# Varying a helical minibinder against a Streptomyces G domain protein

The starting design is a 79-residue minibinder that rests its third and fourth helices against a Tr-type G domain-containing protein from Streptomyces.

Target sequence: MSAHPHPVPHLTIGTLGHQGHGKTTLARALSVPRGAGGGPAGPVPGDPVPSPALSGLPRRFRCATDTRRYTVLDPARATDRLDGAVLAVSVLEGVRPGTVEHVALARRIGLAPLVVALTMADEGHDVLTERVEAEVRTLLTAHGHNGETLPAVRVSAGRALAGEPRWRGTIDALLDAVDTYVPLPECERGHPGPRSHAG

Starting binder: MTEDEFYEKLELVGASDSRGDQDALYAEMLRALESWSVREARALFRALHRRALETGRDPRVARAINDFFNRYFESLDRR

Predicted starting complex, target first:
């Protein structure tokens, strides 16, 4: 086996989805075992901030597969240069206005590769989860995405972070789906070769 | 069971309107995976997704692969 002739590609993906649908928890779960980067979700001593929650602050996570390295931007923003995204939809709520807004955003900025994470699946029922998946696929198709064929993986990021093997496996499988459905950046495209004039 | 055999059964799931026939096919495939590691099963799912993507196949096959995948992880609760 030769040494790897090229470094593994680095891709940037973002999280999309309605507030409270688990985008940040999912990004954190994707980054295990590198950990959450040590940034405290915990105490910020002595800083009284009477304003609304700090939702929407950009967070950056890193994860990897055998063949790729990823930066995960949480949440994705219109100004980000993304190779793909994970759309988080809670099975408990289904499609919400933020879901629609983020699917429309992805279309507007030309972000085609999407993978769906059906979050909080540990608390859902099979029939309701199937309905939520269908609702999401319909929404994606209506906005010009490949809603009929893209993967939709049932996950529980919280249980995955707690170490439950089933749910950890689904997070790994979600990243496998990203490996498969998010193409390599265009910079890998070679030039066409010259044509010959054989007689 | 080979990757080709899994894919053929998933094509049958996708073409079927019978929940009972679909469930029987899924059960057969899940039994075939009982001796496989999770890593091996994940490799199979990657291959099935790639094949569906590359062939431009019927969305029903893509959906069947997705459903098989979710059922597999549900079955792990029994170990």
């Amino acid at each position: 086996m030769s040494a790897h002739p090229h470094p593994v590609p680095h891709l940037t993906i973002g999280t999309l989805g309605h507030q409270g649908h688990g985008k940040t928890t999912l990004a954190r779960a994707l980054s295990v075992p590198r950990g959450a980067g040590g940034g405290p979700a915990g105490p910020v001593p002595g800083d009284p901030v009477p304003s609304p929650a700090l939702s929407g602050l950009p967070r950056r996570f890193r994860c990897a597969t055998d063949t790729r390295r990823y930066t995960v931007l949480d949440p994705a923003r219109a100004t980000d240069r993304l190779d793909g995204a994970v759309l988080a939809v809670s099975v408990l709520e289904g499609v919400r206005p933020g879901t629609v807004e983020h699917v429309a955003l992805a279309r507007r900025i030309g972000l085609a590769p999407l993978v769906v994470a059906l979050t909080m699946a540990d608390e859902g029922h099979d029939v309701l989860t199937e309905r939520v998946e269908a609702e999401v696929r319909t929404l994606l198709t209506a906005h010009g995405h490949n809603g009929e064929t893209l993967p939709a993986v049932r996950v529980s990021a919280g249980r995955a972070l707690a170490g439950e093997p089933r749910w950890r496996g689904t997070i790994d499988a979600l990243l496998d789906a990203v490996d498969t459905y998010v193409p390599l950046p265009e910079c890998e495209r070679g030039h066409p070769g010259p044509r010959s004039h054989a007689g | 069971m080979t990757e080709d055999e899994f894919y053929e059964k998933l094509e049958l799931v996708g073409a079927s309107d019978s929940r009972g026939d679909q469930d029987a096919l899924y059960a057969e495939m899940l039994r075939a995976l009982e001796s496989w590691s999770v890593r091996e099963a994940r490799a199979l799912f990657r291959a099935l997704h790639r094949r569906a993507l590359e062939t431009g196949r019927d969305p029903r096959v893509a959906r069947a692969i997705n459903d098989f995948f979710n059922r597999y992880f549900e079955s792990l609760d029994r170990r």

Helix 3 meets the target's acidic Asp172 and Asp176 and its aromatic Tyr181. Helix 4 lies along the target strand from Ala152 to Arg154, with charged residues on either side.

All structures and effects described here are predictions from a structural model, plausible but not verified by experiment. Each trial alters the baseline, the best design so far. Substitutions are always in the binder, and residues numbered above 100 belong to the target.

## 1. What do p.Arg46Lys and p.Arg57Ala do?

Arg46 forms a salt bridge with Asp176, while Arg57, in a loop, only grazes Thr149. The pair is predicted to improve binding and becomes the baseline. Lys46 still touches Asp176 but pairs with Asp179, and Ala57 makes no lasting contact. The new pairing may help, though either substitution could be responsible.

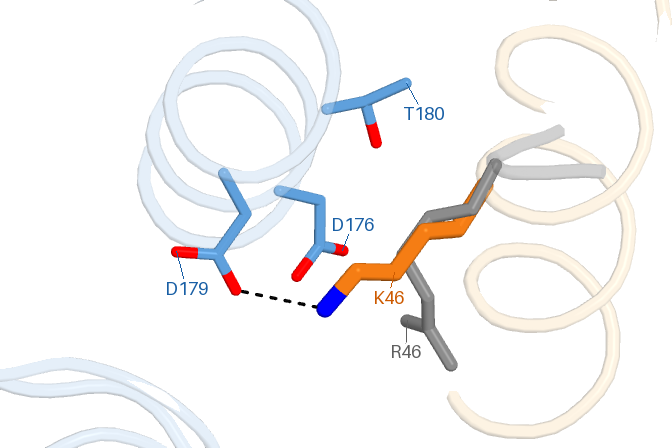
p.Arg46Lys beside Asp176, Asp179 and Thr180, with the old side chain gray, the new one orange and target residues blue. Only one of the repeated predictions is pictured each time, with dashes for its possible hydrogen bonds; the discussion ignores those that don't recur across predictions.

## 2. How does p.Pro59Gln fare?

Pro59, in helix 4, rests against Thr149. Predicted binding stays about the same, and the baseline stands. Glutamine also reaches Glu148, a contact that apparently adds little.

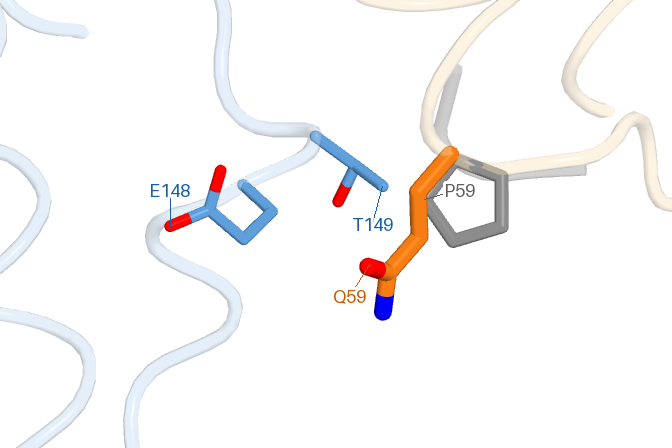
p.Pro59Gln beside Glu148 and Thr149.

## 3. What follows from p.Asn66Thr and p.Glu74Asp?

Asn66 hydrogen-bonds to Glu133 and the Ala152 backbone, and Glu74 pairs with Arg154. The modelled interaction gets much weaker. Thr66 touches Ala152 without either hydrogen bond, while Asp74 switches to Arg166. Threonine's branched side chain may suit this helix poorly, but the two effects cannot be separated.

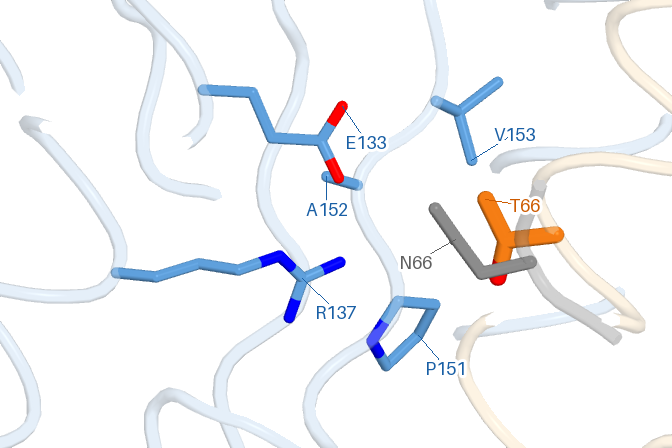
p.Asn66Thr near Glu133, Ala152 and Val153.

## 4. What happens with p.Ala62Phe and p.Asp67Lys?

Ala62 touches Thr149, and Asp67 sits close to the similarly charged Glu133. The calculation favors this pair, and both carry forward. Phe62 spans Thr149 and Tyr181, while Lys67 forms a salt bridge with Glu130. Added aromatic packing and the exchange of repulsion for attraction could each contribute.

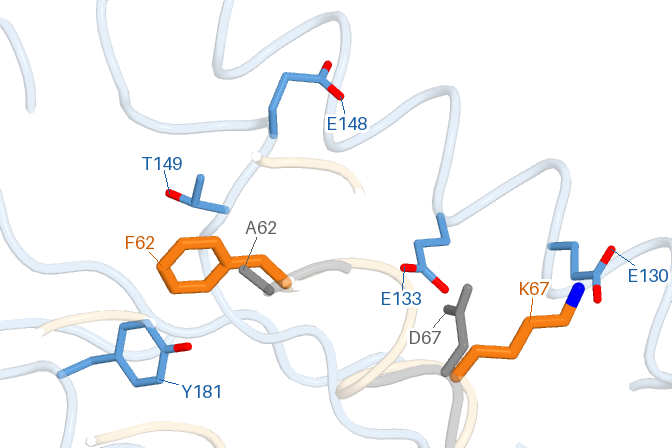
p.Ala62Phe and p.Asp67Lys with Glu130, Glu133, Thr149 and Tyr181.

## 5. What does a charge do in p.Asn66Glu?

The neutral amide of Asn66 links Glu133 and the Ala152 backbone. Predicted binding hardly moves, so asparagine stays. Glu66 loses those bonds and sits near the negative Glu133, but a new salt bridge with Arg137 may compensate.

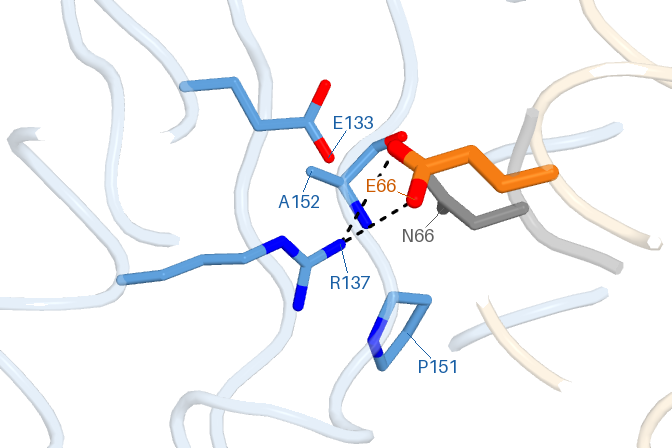
p.Asn66Glu near Glu133, Arg137 and Ala152.

## 6. How do p.Phe62Met and p.Asn70Gln play out?

Phe62 lies against Thr149 and Tyr181, and Asn70 hydrogen-bonds to the backbone of Ala152 and Arg154. This variant is predicted to bind far worse. Met62 loses Tyr181, and the longer Gln70 trades the backbone bonds for bonds to the Asp126 and Arg154 side chains. The binder's His49 and Asn66 each lose a hydrogen bond too, suggesting a wider disturbance.

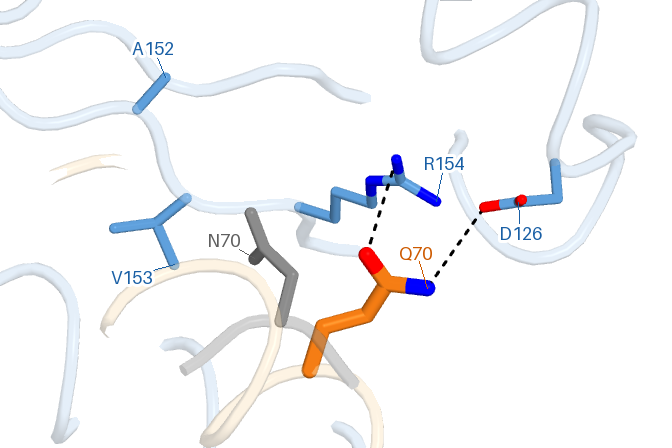
p.Asn70Gln beside Asp126, Ala152 and Arg154.

## 7. What about p.Phe62Ile with p.Asp77Pro?

Phe62 reaches Tyr181, while Asp77 forms a salt bridge with Arg166. The calculation strongly disfavors the combination. Ile62 keeps only Thr149, and Pro77 has no stable contact. Both losses may matter, and proline, lacking a backbone amide hydrogen, could also unsettle the end of helix 4.

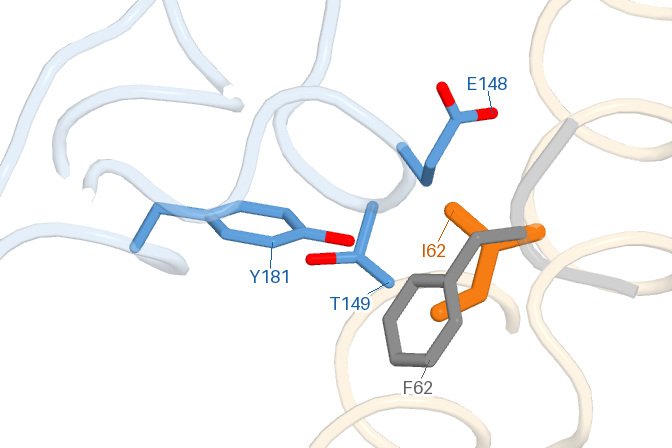
p.Phe62Ile near Glu148, Thr149 and Tyr181.

## 8. What comes of p.Asn66Phe and p.Asn70Met?

Both asparagines hydrogen-bond to the target strand's backbone. Replacing them is predicted to weaken binding. Phe66 settles against Leu150 and Pro151, and Met70 against Arg154, while the binder's His49 and Phe62 lose Tyr181. The new nonpolar contacts seem too little to repay the combined losses.

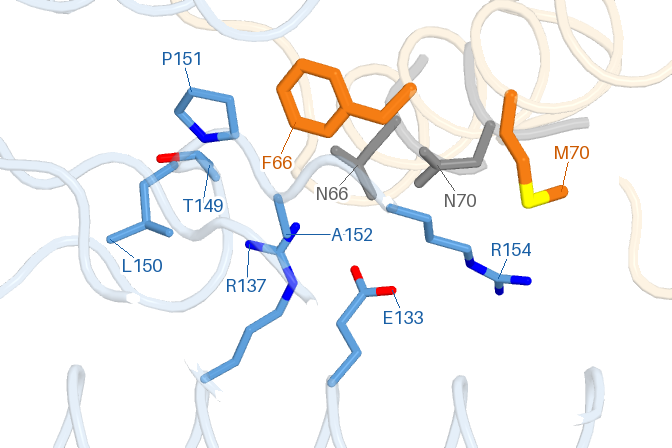
p.Asn66Phe and p.Asn70Met with Leu150, Pro151, Ala152 and Arg154.

## 9. How do p.Lys46Asn and p.Pro59Gln combine?

Lys46 pairs with Asp179, and Pro59 touches Thr149. The modelled interaction weakens sharply. Asn46 swaps the salt bridge for a hydrogen bond to Thr180, Gln59 shifts to Glu148, and the binder's His49 loses its bond to Tyr181. Because p.Pro59Gln was neutral on an earlier baseline, suspicion falls on Asn46 or the combination, though the contacts leave the size of the drop unexplained.

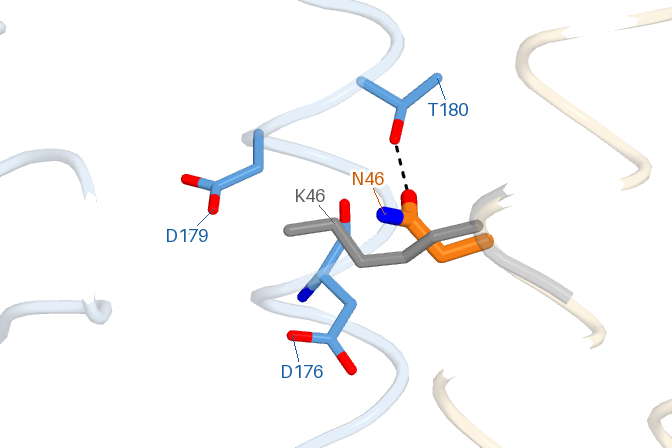
p.Lys46Asn beside Asp176, Asp179 and Thr180.

## 10. What does removing a charge with p.Glu74Gln do?

Glu74 pairs with Arg154 and touches Arg166, but also lies near the acidic Asp126. The calculation shows no clear preference, so glutamate remains. Gln74 only brushes all three, and losing an attraction along with a repulsion may roughly cancel out.

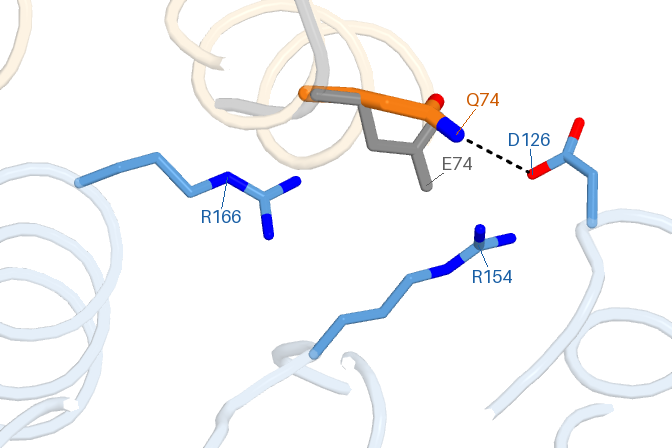
p.Glu74Gln among Asp126, Arg154 and Arg166.

## 11. What is the effect of p.Phe69Leu?

Phe69 sits on the nonpolar Val153 and Ala173. The substitution is predicted to strengthen binding and joins the baseline. Leu69 keeps only Val153, so contacts do not explain the gain. A smaller, helix-friendly side chain may simply fit more comfortably.

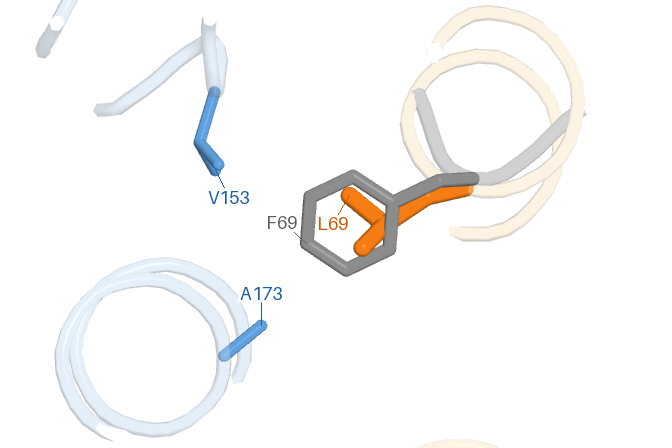
p.Phe69Leu beside Val153 and Ala173.

## 12. What does a hydroxyl do in p.Phe62Tyr?

The Phe62 ring contacts Thr149 and Tyr181. Modelled binding is essentially unchanged, and phenylalanine stays. Tyr62 has the same partners, suggesting that the ring is the useful feature.

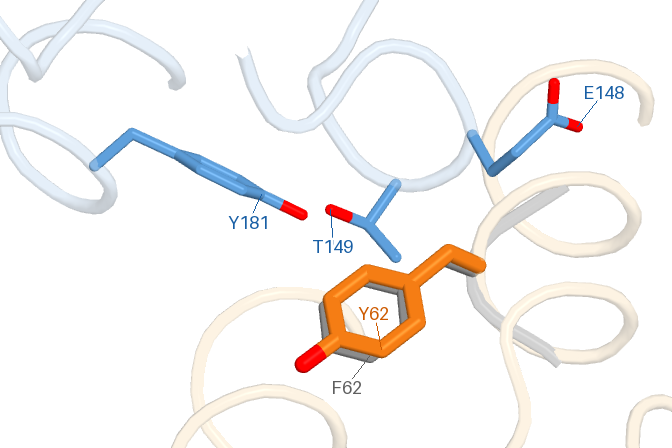
p.Phe62Tyr beside Thr149 and Tyr181.

## 13. Where do p.Lys46Gly and p.Arg63Leu lead?

Lys46 pairs with Asp179, and Arg63 pairs with Glu148 while lying against the positive Arg137. The variant is predicted to bind about as well as the baseline, which stands. Gly46 merely skims Thr180, and Leu63 touches Arg137 and Glu148 without a charge. Either these salt bridges count for little, or relief from repulsion offsets their loss.

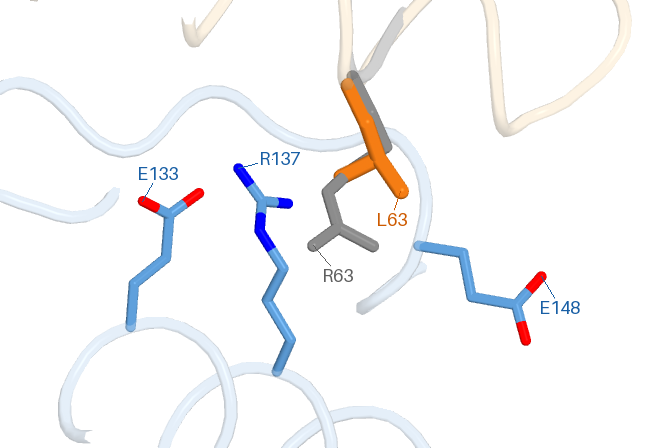
p.Arg63Leu near Glu133, Arg137 and Glu148.

## 14. What results from p.His49Trp and p.Leu69Trp?

His49 hydrogen-bonds to Tyr181, and Leu69 rests on Val153. The pair is predicted to impair binding severely. Trp49 moves to Leu150, Pro151 and Thr180, and Trp69 to Ala173, Asp176 and Ala177. The binder's Phe62 also loses Tyr181, so the two bulky rings may be shifting how the helices sit.

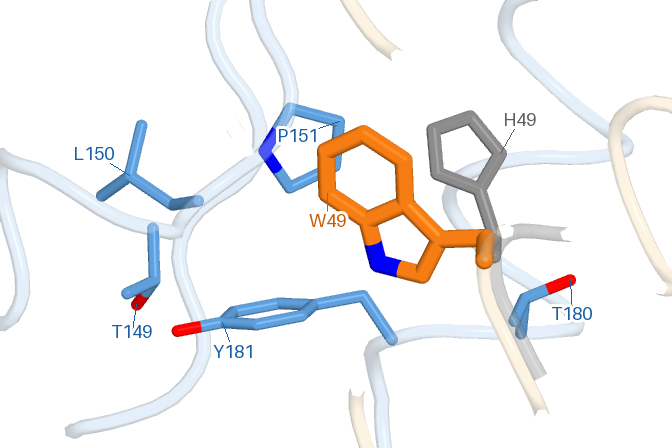
p.His49Trp with Leu150, Pro151, Thr180 and Tyr181.

## 15. How does p.Arg63Lys compare?

Arg63 touches both Glu148 and Arg137. The modelled interaction holds level, leaving the baseline as it is. Lys63 keeps the Glu148 salt bridge and leaves Arg137, perhaps giving up about as much in packing as it saves in repulsion.

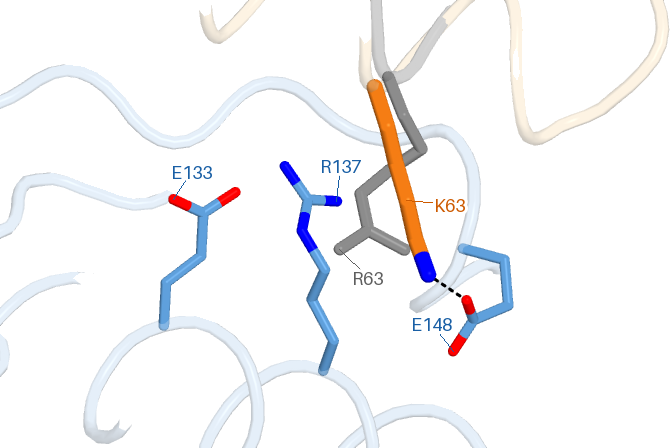
p.Arg63Lys near Arg137 and Glu148.

## 16. What do p.Arg39Lys and p.Asn66Trp bring?

Arg39 has no consistent target contact, whereas Asn66 bonds to Glu133 and Ala152. Predicted binding is much the same, and neither is kept. Lys39 remains unengaged. Trp66 hydrogen-bonds to the Thr149 and Leu150 backbone and lies against Leu150, Pro151 and Ala177, possibly balancing the Tyr181 contacts lost by the binder's His49 and Phe62.

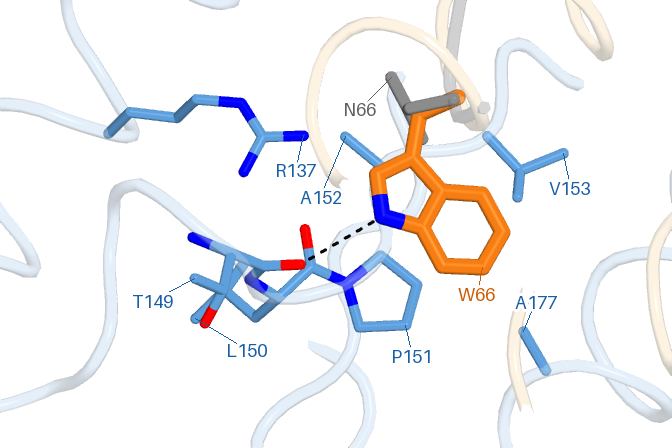
p.Asn66Trp among Thr149, Leu150, Pro151 and Ala177.

## 17. What if p.Asn66Phe comes with p.Asn70Asp?

Asn66 bonds to Glu133 and Ala152, and Asn70 to the Ala152 and Arg154 backbone. The calculation rates the pair about even with the baseline, which is retained. Phe66 touches Pro151, Val153 and Ala177, while Asp70 keeps the Arg154 backbone bond and adds a salt bridge to it. The contrast with trial 8 suggests a short polar residue suits position 70, although position 69 also differs.

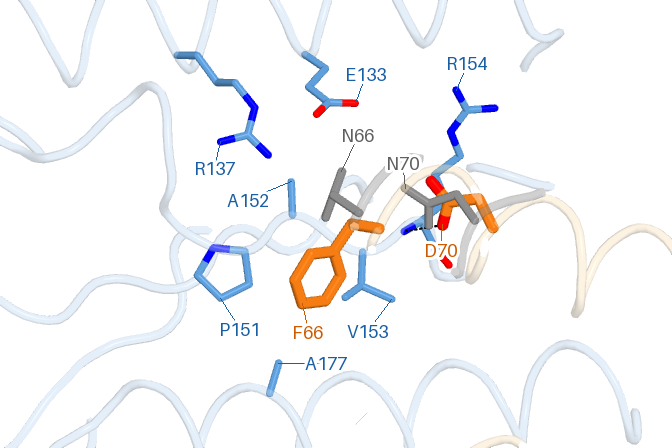
p.Asn66Phe and p.Asn70Asp with Pro151, Val153, Arg154 and Ala177.

## 18. How do p.Arg42Tyr and p.Asn66His fare?

Arg42 forms salt bridges with Asp172 and Asp176, and Asn66 bonds to Glu133 and Ala152. The design is predicted to bind much worse. The model cannot place it reliably, so its new contacts are unknown. Losing the positive charge beside two aspartates is a plausible cause, but His66 may share the blame.

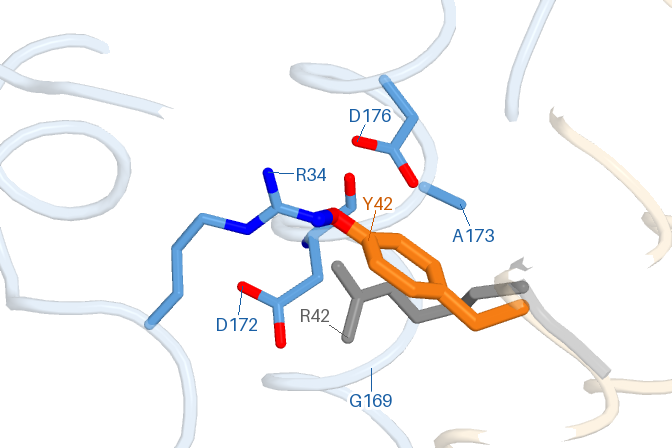
p.Arg42Tyr near the target's Arg34, Asp172 and Asp176.

## What this target wants from a binder

The best design overall comes from trial 11 and carries p.Arg46Lys, p.Arg57Ala, p.Ala62Phe, p.Asp67Lys and p.Phe69Leu. It is predicted to bind far better than the start, with a confidently modelled interface.

Final binder: MTEDEFYEKLELVGASDSRGDQDALYAEMLRALESWSVREARALFKALHRRALETGADPRVFRAINKFLNRYFESLDRR

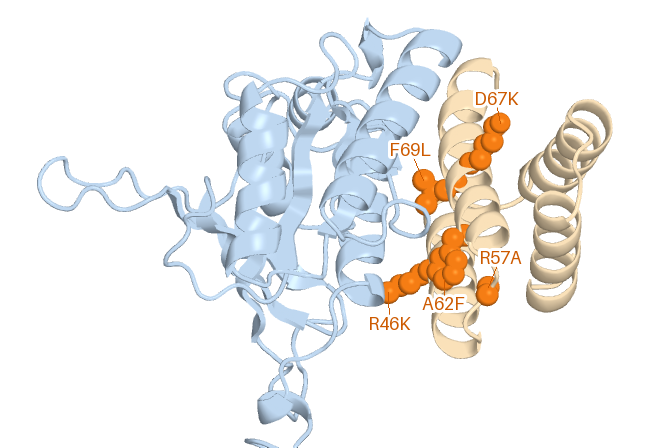
The final complex, with the target pale blue, the binder pale orange and side chains that differ from the start as orange spheres.

On binder helix 3, the predictions favor designs with positive Arg42 and Lys46 facing the target's aspartates, and His49 bonded to Tyr181. On helix 4, they favor an aromatic ring at 62 reaching Tyr181, lysine at 67 near Glu130, leucine at 69 on Val153, and a short polar side chain at 70 that bonds to the strand backbone. Of the gains, only leucine's was isolated. The binder's Phe73, never varied, and Asp77 hold the region around Arg166.

Binder positions 59, 63 and 74 show some latitude, and 66 accepts quite different residues when they find replacement contacts. The calculation disfavors the combinations containing tryptophans at 49 and 69, methionine or isoleucine at 62, longer side chains at 70, threonine or histidine at 66, tyrosine at 42, asparagine at 46 or proline at 77. Each of these warnings comes from a paired substitution, so individual blame remains uncertain.